# Mutations in a minibinder against a MarR family regulator

The target is a MarR family transcriptional regulator from Novosphingobium.

Target sequence: MIELASTMALASLAQGADQRCEASLIWVATAELNMRQQLAALFANVDLHCDPTFDILLEVYVGLRSGKLRTPGAIANTTGVPGSSITRWIKFLERRGFLQRHKDEIDGRRIFLTLTADAHALVEQALATIASSRPPAEAAQTPTPSLFFSR

Starting binder sequence: SRAFLAAFLAARDPRDYFIIMVIGGFRAARREANPGGDSEEARLWRRILRLMRRAYRLLQRGDGFTPRVLRIFRRIKRLLRRLARVYRASQ

Computed backbone of the complex, before any changes:
């Protein structure tokens, strides 16, 4: 049941379903988020607002891989999506089986988000696709994530 | 809890240790550490829970997988291997 499904998800992650360099995918995700955040801000200036679902999944992914979990508030801040809207998008992604909520182990009033096993695999597949689509000159240069992420 | 033990022992990347810990490991350790008994299993789980919480607190500061965090995960893995032996011996 729930315990069995969690067991299968844990076993999948432990067996290294991700066969690519993990550090490389984290760098790809960070660069993609930075670019998408800048584009979202640009279009928001003329009242054109993009679907933020991939941005939300990327933020959660980066949190999981960096060891610093994301809360709904932090995601609203980085994506620029209003707090009431971010809540609806997170509930949508949760209902679709992409996200899970957890209470913070240290501060039980905080919640943080994780990806389901299927969502984690899908995001890594997307990142591999993004990485393989880049021009060789761009692929040779590693982004400076702290400069772009500190905002 | 046996699923968490197996998954954590099979994983090789500290980033996978962290994911495993947060999606199921804390719940498993809290369940096993709370029996109140003096069994070797209960004592090992209490030590593991303390170490998991320490690693978690350090990671939430935002400095990433520092050598200190990695050392804590190695200690957790050693304790989980000892748990596996204890479980096999009790069959």
């Amino acid at each position: 049941m729930i315990e069995l499904a969690s067991t299968m998800a844990l076993a999948s992650l432990a067996q290294g379903a991700d066969q690519r360099c993990e550090a490389s995918l984290i760098w790809v995700a960070t660069a993609e988020l930075n670019m998408r955040q800048q584009l979202a801000a640009l279009f928001a200036n003329v009242d054109l607002h993009c679907d933020p679902t991939f941005d939300i999944l990327l933020e959660v992914y980066v949190g999981l891989r960096s060891g610093k979990l994301r809360t709904p508030g932090a995601i609203a801040n980085t994506t620029g999506v209003p707090g009431s809207s971010i809540t609806r998008w997170i509930k949508f992604l949760e209902r679709r089986g992409f996200l899970q909520r957890h209470k913070d182990e240290i501060d039980g009033r905080r919640i943080f988000l994780t990806l389901t096993a299927d969502a984690h695999a899908l995001v890594e597949q997307a990142l591999a696709t993004i990485a393989s689509s880049r021009p060789p000159a761009e692929a040779a240069q590693t982004p400076t994530p702290s400069l772009f992420f500190s905002r | 809890s046996r699923a968490f033990l197996a998954a954590f022992l099979a994983a090789r990347d500290p980033r996978d240790y962290f994911i495993i810990m947060v999606i199921g490991g804390f719940r498993a350790a809290r369940r096993e550490a709370n029996p109140g008994g003096d069994s070797e299993e209960a004592r090992l789980w209490r030590r593991i829970l303390r170490l998991m919480r320490r690693a978690y607190r350090l990671l939430q500061r935002g400095d990433g997988f520092t050598p200190r965090v990695l050392r804590i995960f190695r200690r957790i893995k050693r304790l989980l291997r000892r748990l596996a032996r204890v479980y096999r011996a009790s069959q």

All structures and binding outcomes here are computed predictions, not experimental measurements.

(1) The first variant adds R53I and F65L to the starting binder, the initial baseline. R53, in helix 4, forms a salt bridge with target E105, while loop residue F65 rests on target S66 and G67. With these mutations, affinity will probably decrease. I53 only grazes target I106, and L65 only grazes target R65. Losing the charge pair, the aromatic packing or both could be responsible, and neither mutation is kept.

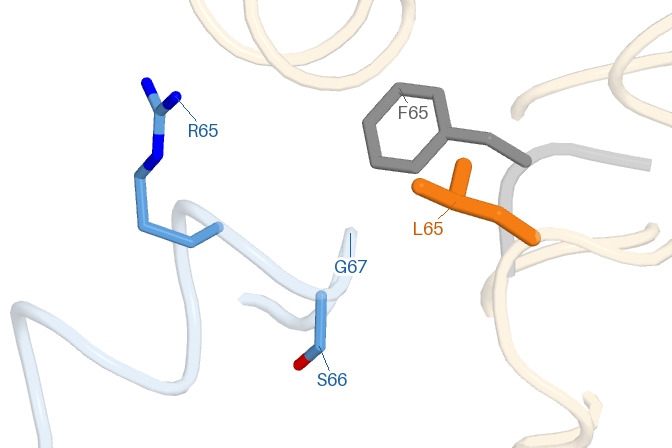
F65L near target R65, S66 and G67, with the old side chain in gray, the new one in orange and target residues in blue. Throughout, dashed lines are the polar contacts of just the one model drawn; the text goes by what most predictions agree on, which may be fewer bonds.

(2) Q60I replaces a helix 4 glutamine that hydrogen-bonds to the backbone of target G67 and L69. Introducing it brings a large decline in predicted binding, and it is dropped. I60 makes no stable contact, and binder A3 and A7 lose their packing on the target. An exposed loop backbone probably needs a polar partner, which isoleucine cannot supply.

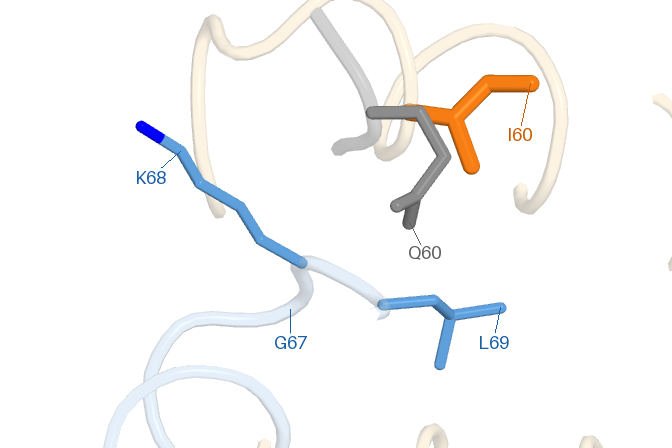
Q60I beside target G67, K68 and L69.

(3) F18M, I19M and I23F alter helix 2. F18 lies against target L64, G67 and L69, I19 against target L64 and R65, and I23 against target L10 and T114. This binder is predicted to grip the target far worse, so the baseline stands. It cannot be placed reliably, leaving its contacts unknown. All three positions remain hydrophobic, which suggests that shape matters somewhere in this patch.

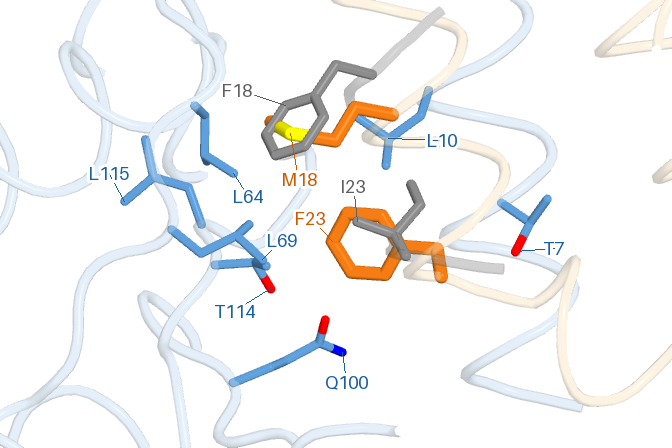
I23F and F18M with target T7, L10, L64, L69, Q100, T114 and L115.

(4) I19E changes the helix 2 residue touching target L64 and R65. Y56W changes a helix 4 tyrosine that contacts target L69 and D104 through I106, hydrogen-bonding to D104. The pair makes modelled binding much poorer and is discarded. E19 gains a salt bridge to target R65 and a hydrogen bond to target H120, while W56 keeps the tyrosine's contacts and adds target F112. However, binder Q60 trades its bonds to the target backbone for one to target R110, a change that may outweigh those gains.

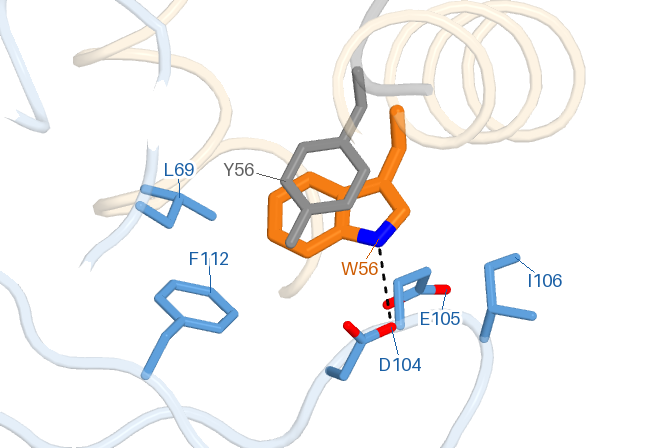
Y56W among target L69, D104, E105, I106 and F112.

(5) A7V, F26I and L59Q fall in helices 1, 3 and 4, where the original residues touch target L10, E105 and G67, respectively. Predicted binding holds about steady, and the baseline is retained. In a shifted pose, V7 meets target T7, I26 meets target E105 and I106, and Q59 skims target G67 and K68. These positions may be tolerant, or the effects may cancel.

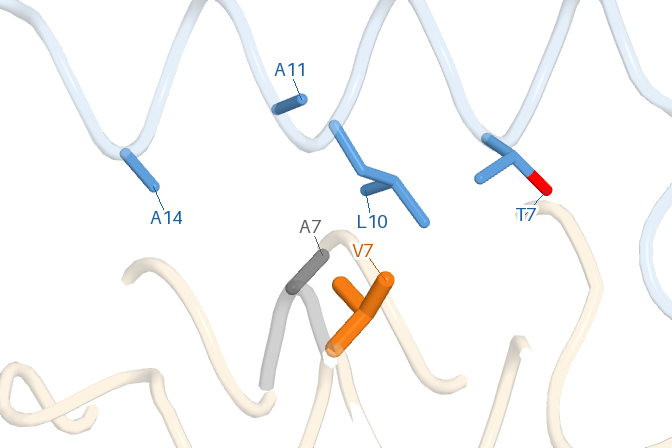
A7V near target T7, L10, A11 and A14.

(6) Y17Q replaces a helix 2 residue with no persistent target contact, and L59M a helix 4 residue lying on target G67. With both, affinity will probably increase, and this variant becomes the baseline. Q17 stays out of contact and M59 still covers target G67. The backbone of binder G62 gains a hydrogen bond to target K68, while binder F18 leaves target L64. Flexible methionine may help the neighboring backbone settle, but its effect cannot be separated from that of Y17Q.

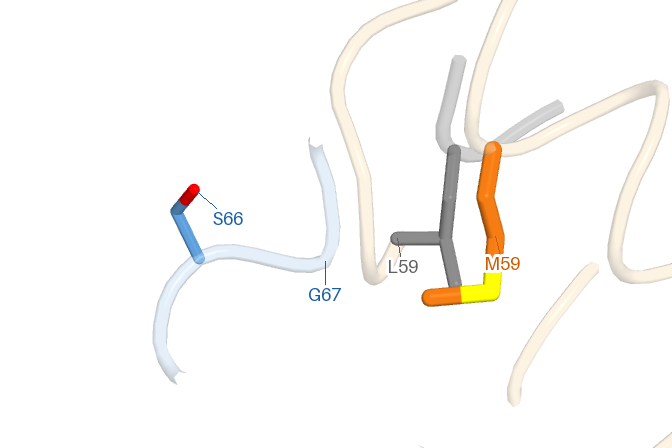
L59M beside target S66 and G67.

(7) G24M enlarges a loop glycine between helices 2 and 3 that only brushes target L10. The predicted result is a decline in binding, so glycine stays. M24 finds no lasting partner, and binder A3 and I20 lose contact with target T7 and L10, respectively. The junction may need glycine's small size or flexibility.

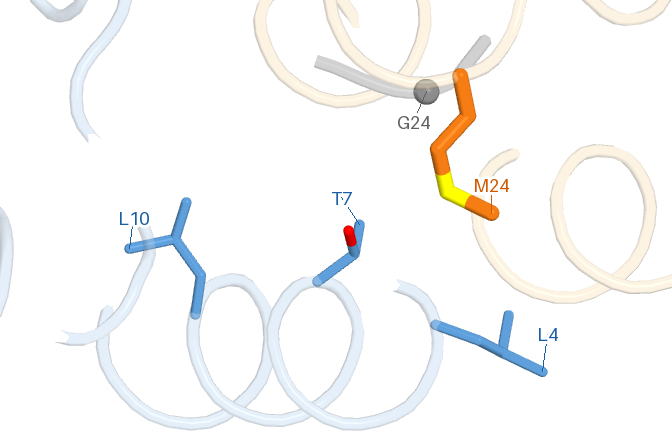
G24M near target L4, T7 and L10.

(8) D16L removes a helix 2 aspartate that pairs with target R65 but also lies near the acidic target residues D18 and E22. The binder is expected to hold the target far less well, and the mutation is rejected. L16 contacts target A11 and A14, while binder I19 and I20 lose some packing. The salt bridge appears to be worth more than the new hydrophobic contact and any relief of repulsion.

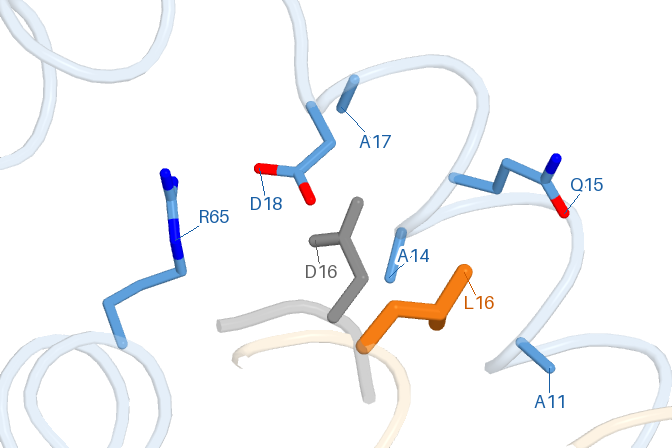
D16L with target A11, A14, Q15, A17, D18 and R65.

(9) D16E, V22L and Q60D are combined. In helix 2, D16 pairs with target R65 and V22 touches target L69, while Q60 in helix 4 bonds to the backbone of target G67 and L69. The combination makes computed binding far worse and is not kept. No dependable pose emerges. Q60D is a plausible contributor, since aspartate is shorter and cannot donate hydrogen bonds as glutamine does, but the other mutations may also matter.

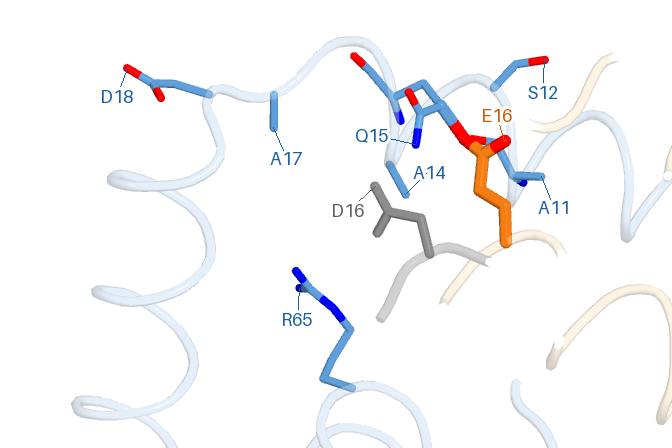
D16E with target A11, S12, A14, Q15, A17, D18 and R65.

(10) I19K puts a positive charge in helix 2, where isoleucine contacts target L64 and R65. Predicted binding improves, and the mutation joins the baseline. K19 keeps the contact with target L64 as the pose shifts. Binder F18 also reaches that leucine and binder I23 reaches target H102, while binder A3 and I20 lose packing. Lysine forms no salt bridge, so the benefit may come from reseating the binder.

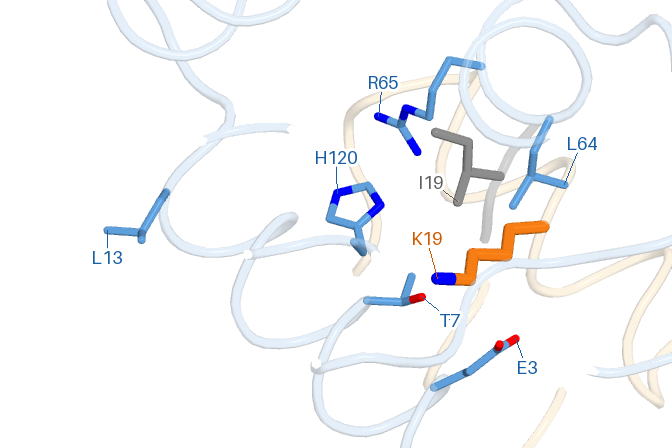
I19K with target E3, T7, L13, L64, R65 and H120.

(11) R30I replaces a helix 3 arginine salt-bridged to target E105. Affinity will probably fall with this mutation, so arginine is retained. I30 scarcely reaches the glutamate and no other contact changes, which points to the lost charge pair as the cause.

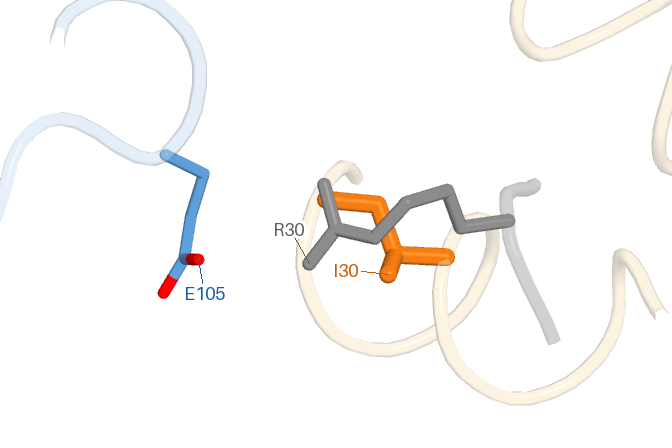
R30I beside target E105.

(12) D16N in helix 2 accompanies F26A and R27K in helix 3. In the baseline, D16 and R27 form salt bridges with target R65 and E105, respectively, and F26 covers target E105 and I106. Introducing the three gives a steep decline in predicted binding, and none is kept. The pose moves, N16 has no stable partner, A26 touches only target I106, and K27 meets target E105 without a salt bridge. Binder D13 also loses its bridge to target R65, so weaker charge pairing at both sites is a likely explanation.

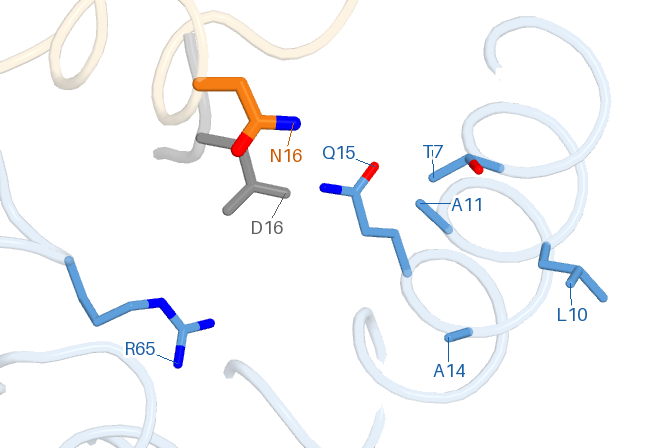
D16N with target T7, L10, A11, A14, Q15 and R65.

(13) K19V, R27F and Y56V span helices 2, 3 and 4. K19 touches target L64, R27 pairs with target E105, and Y56 lies on target L69, D104 and I106, hydrogen-bonding to D104. The modelled grip on the target is far weaker, leaving the baseline unchanged. In an altered pose, V19 contacts target L13, L64, R65 and H120, but F27 has no firm contact and V56 just reaches target L69. Losing the tyrosine's ring and hydroxyl, along with salt bridges from binder R27 and D13, may outweigh the added packing.

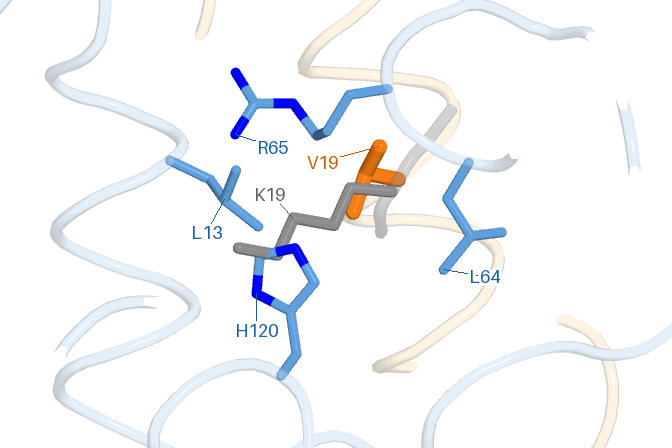
K19V with target L13, L64, R65 and H120, the old binder superimposed on the new pose.

(14) F26H changes the helix 3 ring on target E105 and I106, and R57F the helix 4 arginine on target I106. Together they make predicted binding much worse, and both are dropped. The binder repositions, with H26 on target I106 and F57 on target I106 and D107. Binder D13 loses its bridge to target R65, and binder I23 leaves target H102. Changes at this target loop may therefore disturb distant contacts, though neither mutation is tested alone.

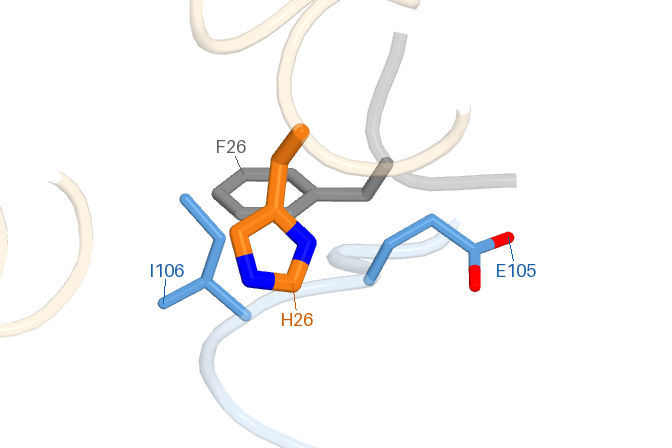
F26H beside target E105 and I106.

(15) G64A adds a methyl group to a binder loop glycine that lightly touches target S66, G67 and K68. Predicted binding weakens sharply, and the baseline stands. The variant has no reliable placement, so contacts cannot explain the result. The loop may need a conformation that favors glycine, or may lack room for a side chain.

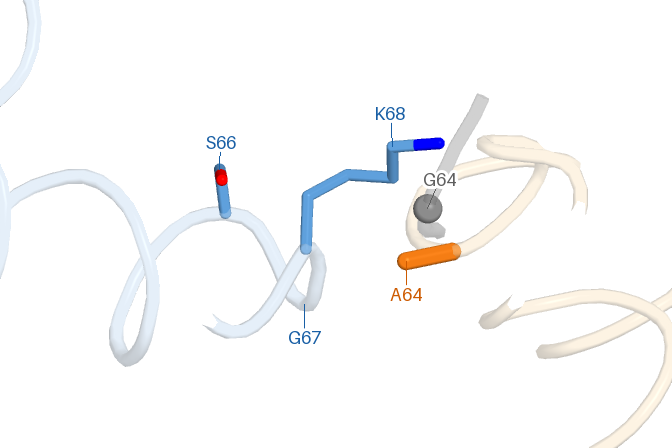
G64A near target S66, G67 and K68, the variant superimposed on the earlier design's pose.

(16) K19Y and I23T in helix 2 are combined with R57V in helix 4. K19 touches target L64, I23 touches target H102 and T114, and R57 touches target I106. With these mutations, affinity will probably increase, and all three are carried forward. In a shifted pose, Y19 lies against target L64 and H120 and hydrogen-bonds to the backbone of target L115 and A117. T23 stays on target T114, V57 stays on target I106, and binder R53 replaces R27 in pairing with target E105. Tyrosine's ring and polar tip plausibly suit its site, although the gain cannot be assigned to one mutation.

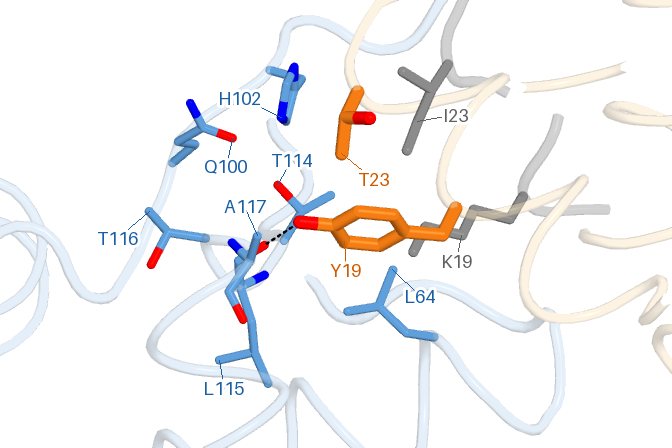
K19Y and I23T with target L64, Q100, H102, T114, L115, T116 and A117.

Variant 16 is the best design overall. It carries Y17Q, I19Y, I23T, R57V and L59M relative to the start, is predicted to bind far better, and has a confidently modelled interface.

Final binder sequence: SRAFLAAFLAARDPRDQFYIMVTGGFRAARREANPGGDSEEARLWRRILRLMRRAYVLMQRGDGFTPRVLRIFRRIKRLLRRLARVYRASQ

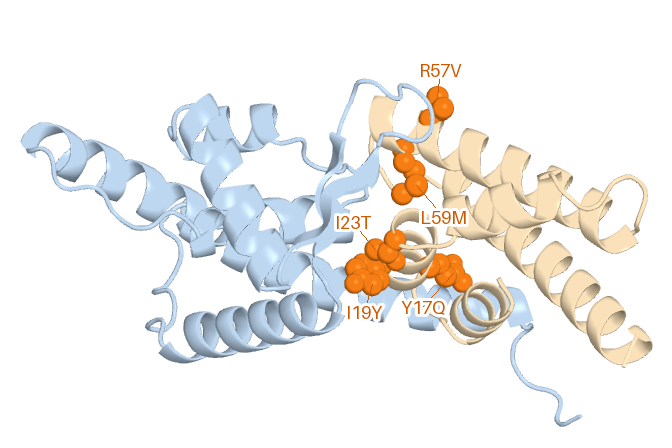
The final complex, with the target in pale blue, the binder in pale orange and side chains that differ from the start as orange spheres.

The predictions favor a binder that holds the target loop from G67 to L69 through both hydrogen bonds and packing. Binder Q60 supplies an amide for the exposed backbone, G62 adds a backbone hydrogen bond, and F18, V22, M59 and F65 provide hydrophobic cover. They also favor complementary charges, with acidic binder D13 and D16 facing target R65, and basic binder R30 and R53 facing target E105. In the best design, tyrosines combine packing with hydrogen bonding at binder position 56, against target D104, and at position 19, against the backbone of target L115 and A117. Support for both tyrosines comes only from combined mutations.

The clearest changes to avoid, each lowering predicted binding on its own, are hydrophobic replacements of binder D16, R30 or Q60 and added side chains at binder G24 or G64. New contacts are a poor guide by themselves, since several variants gain them while losing established polar interactions and are predicted to bind far worse.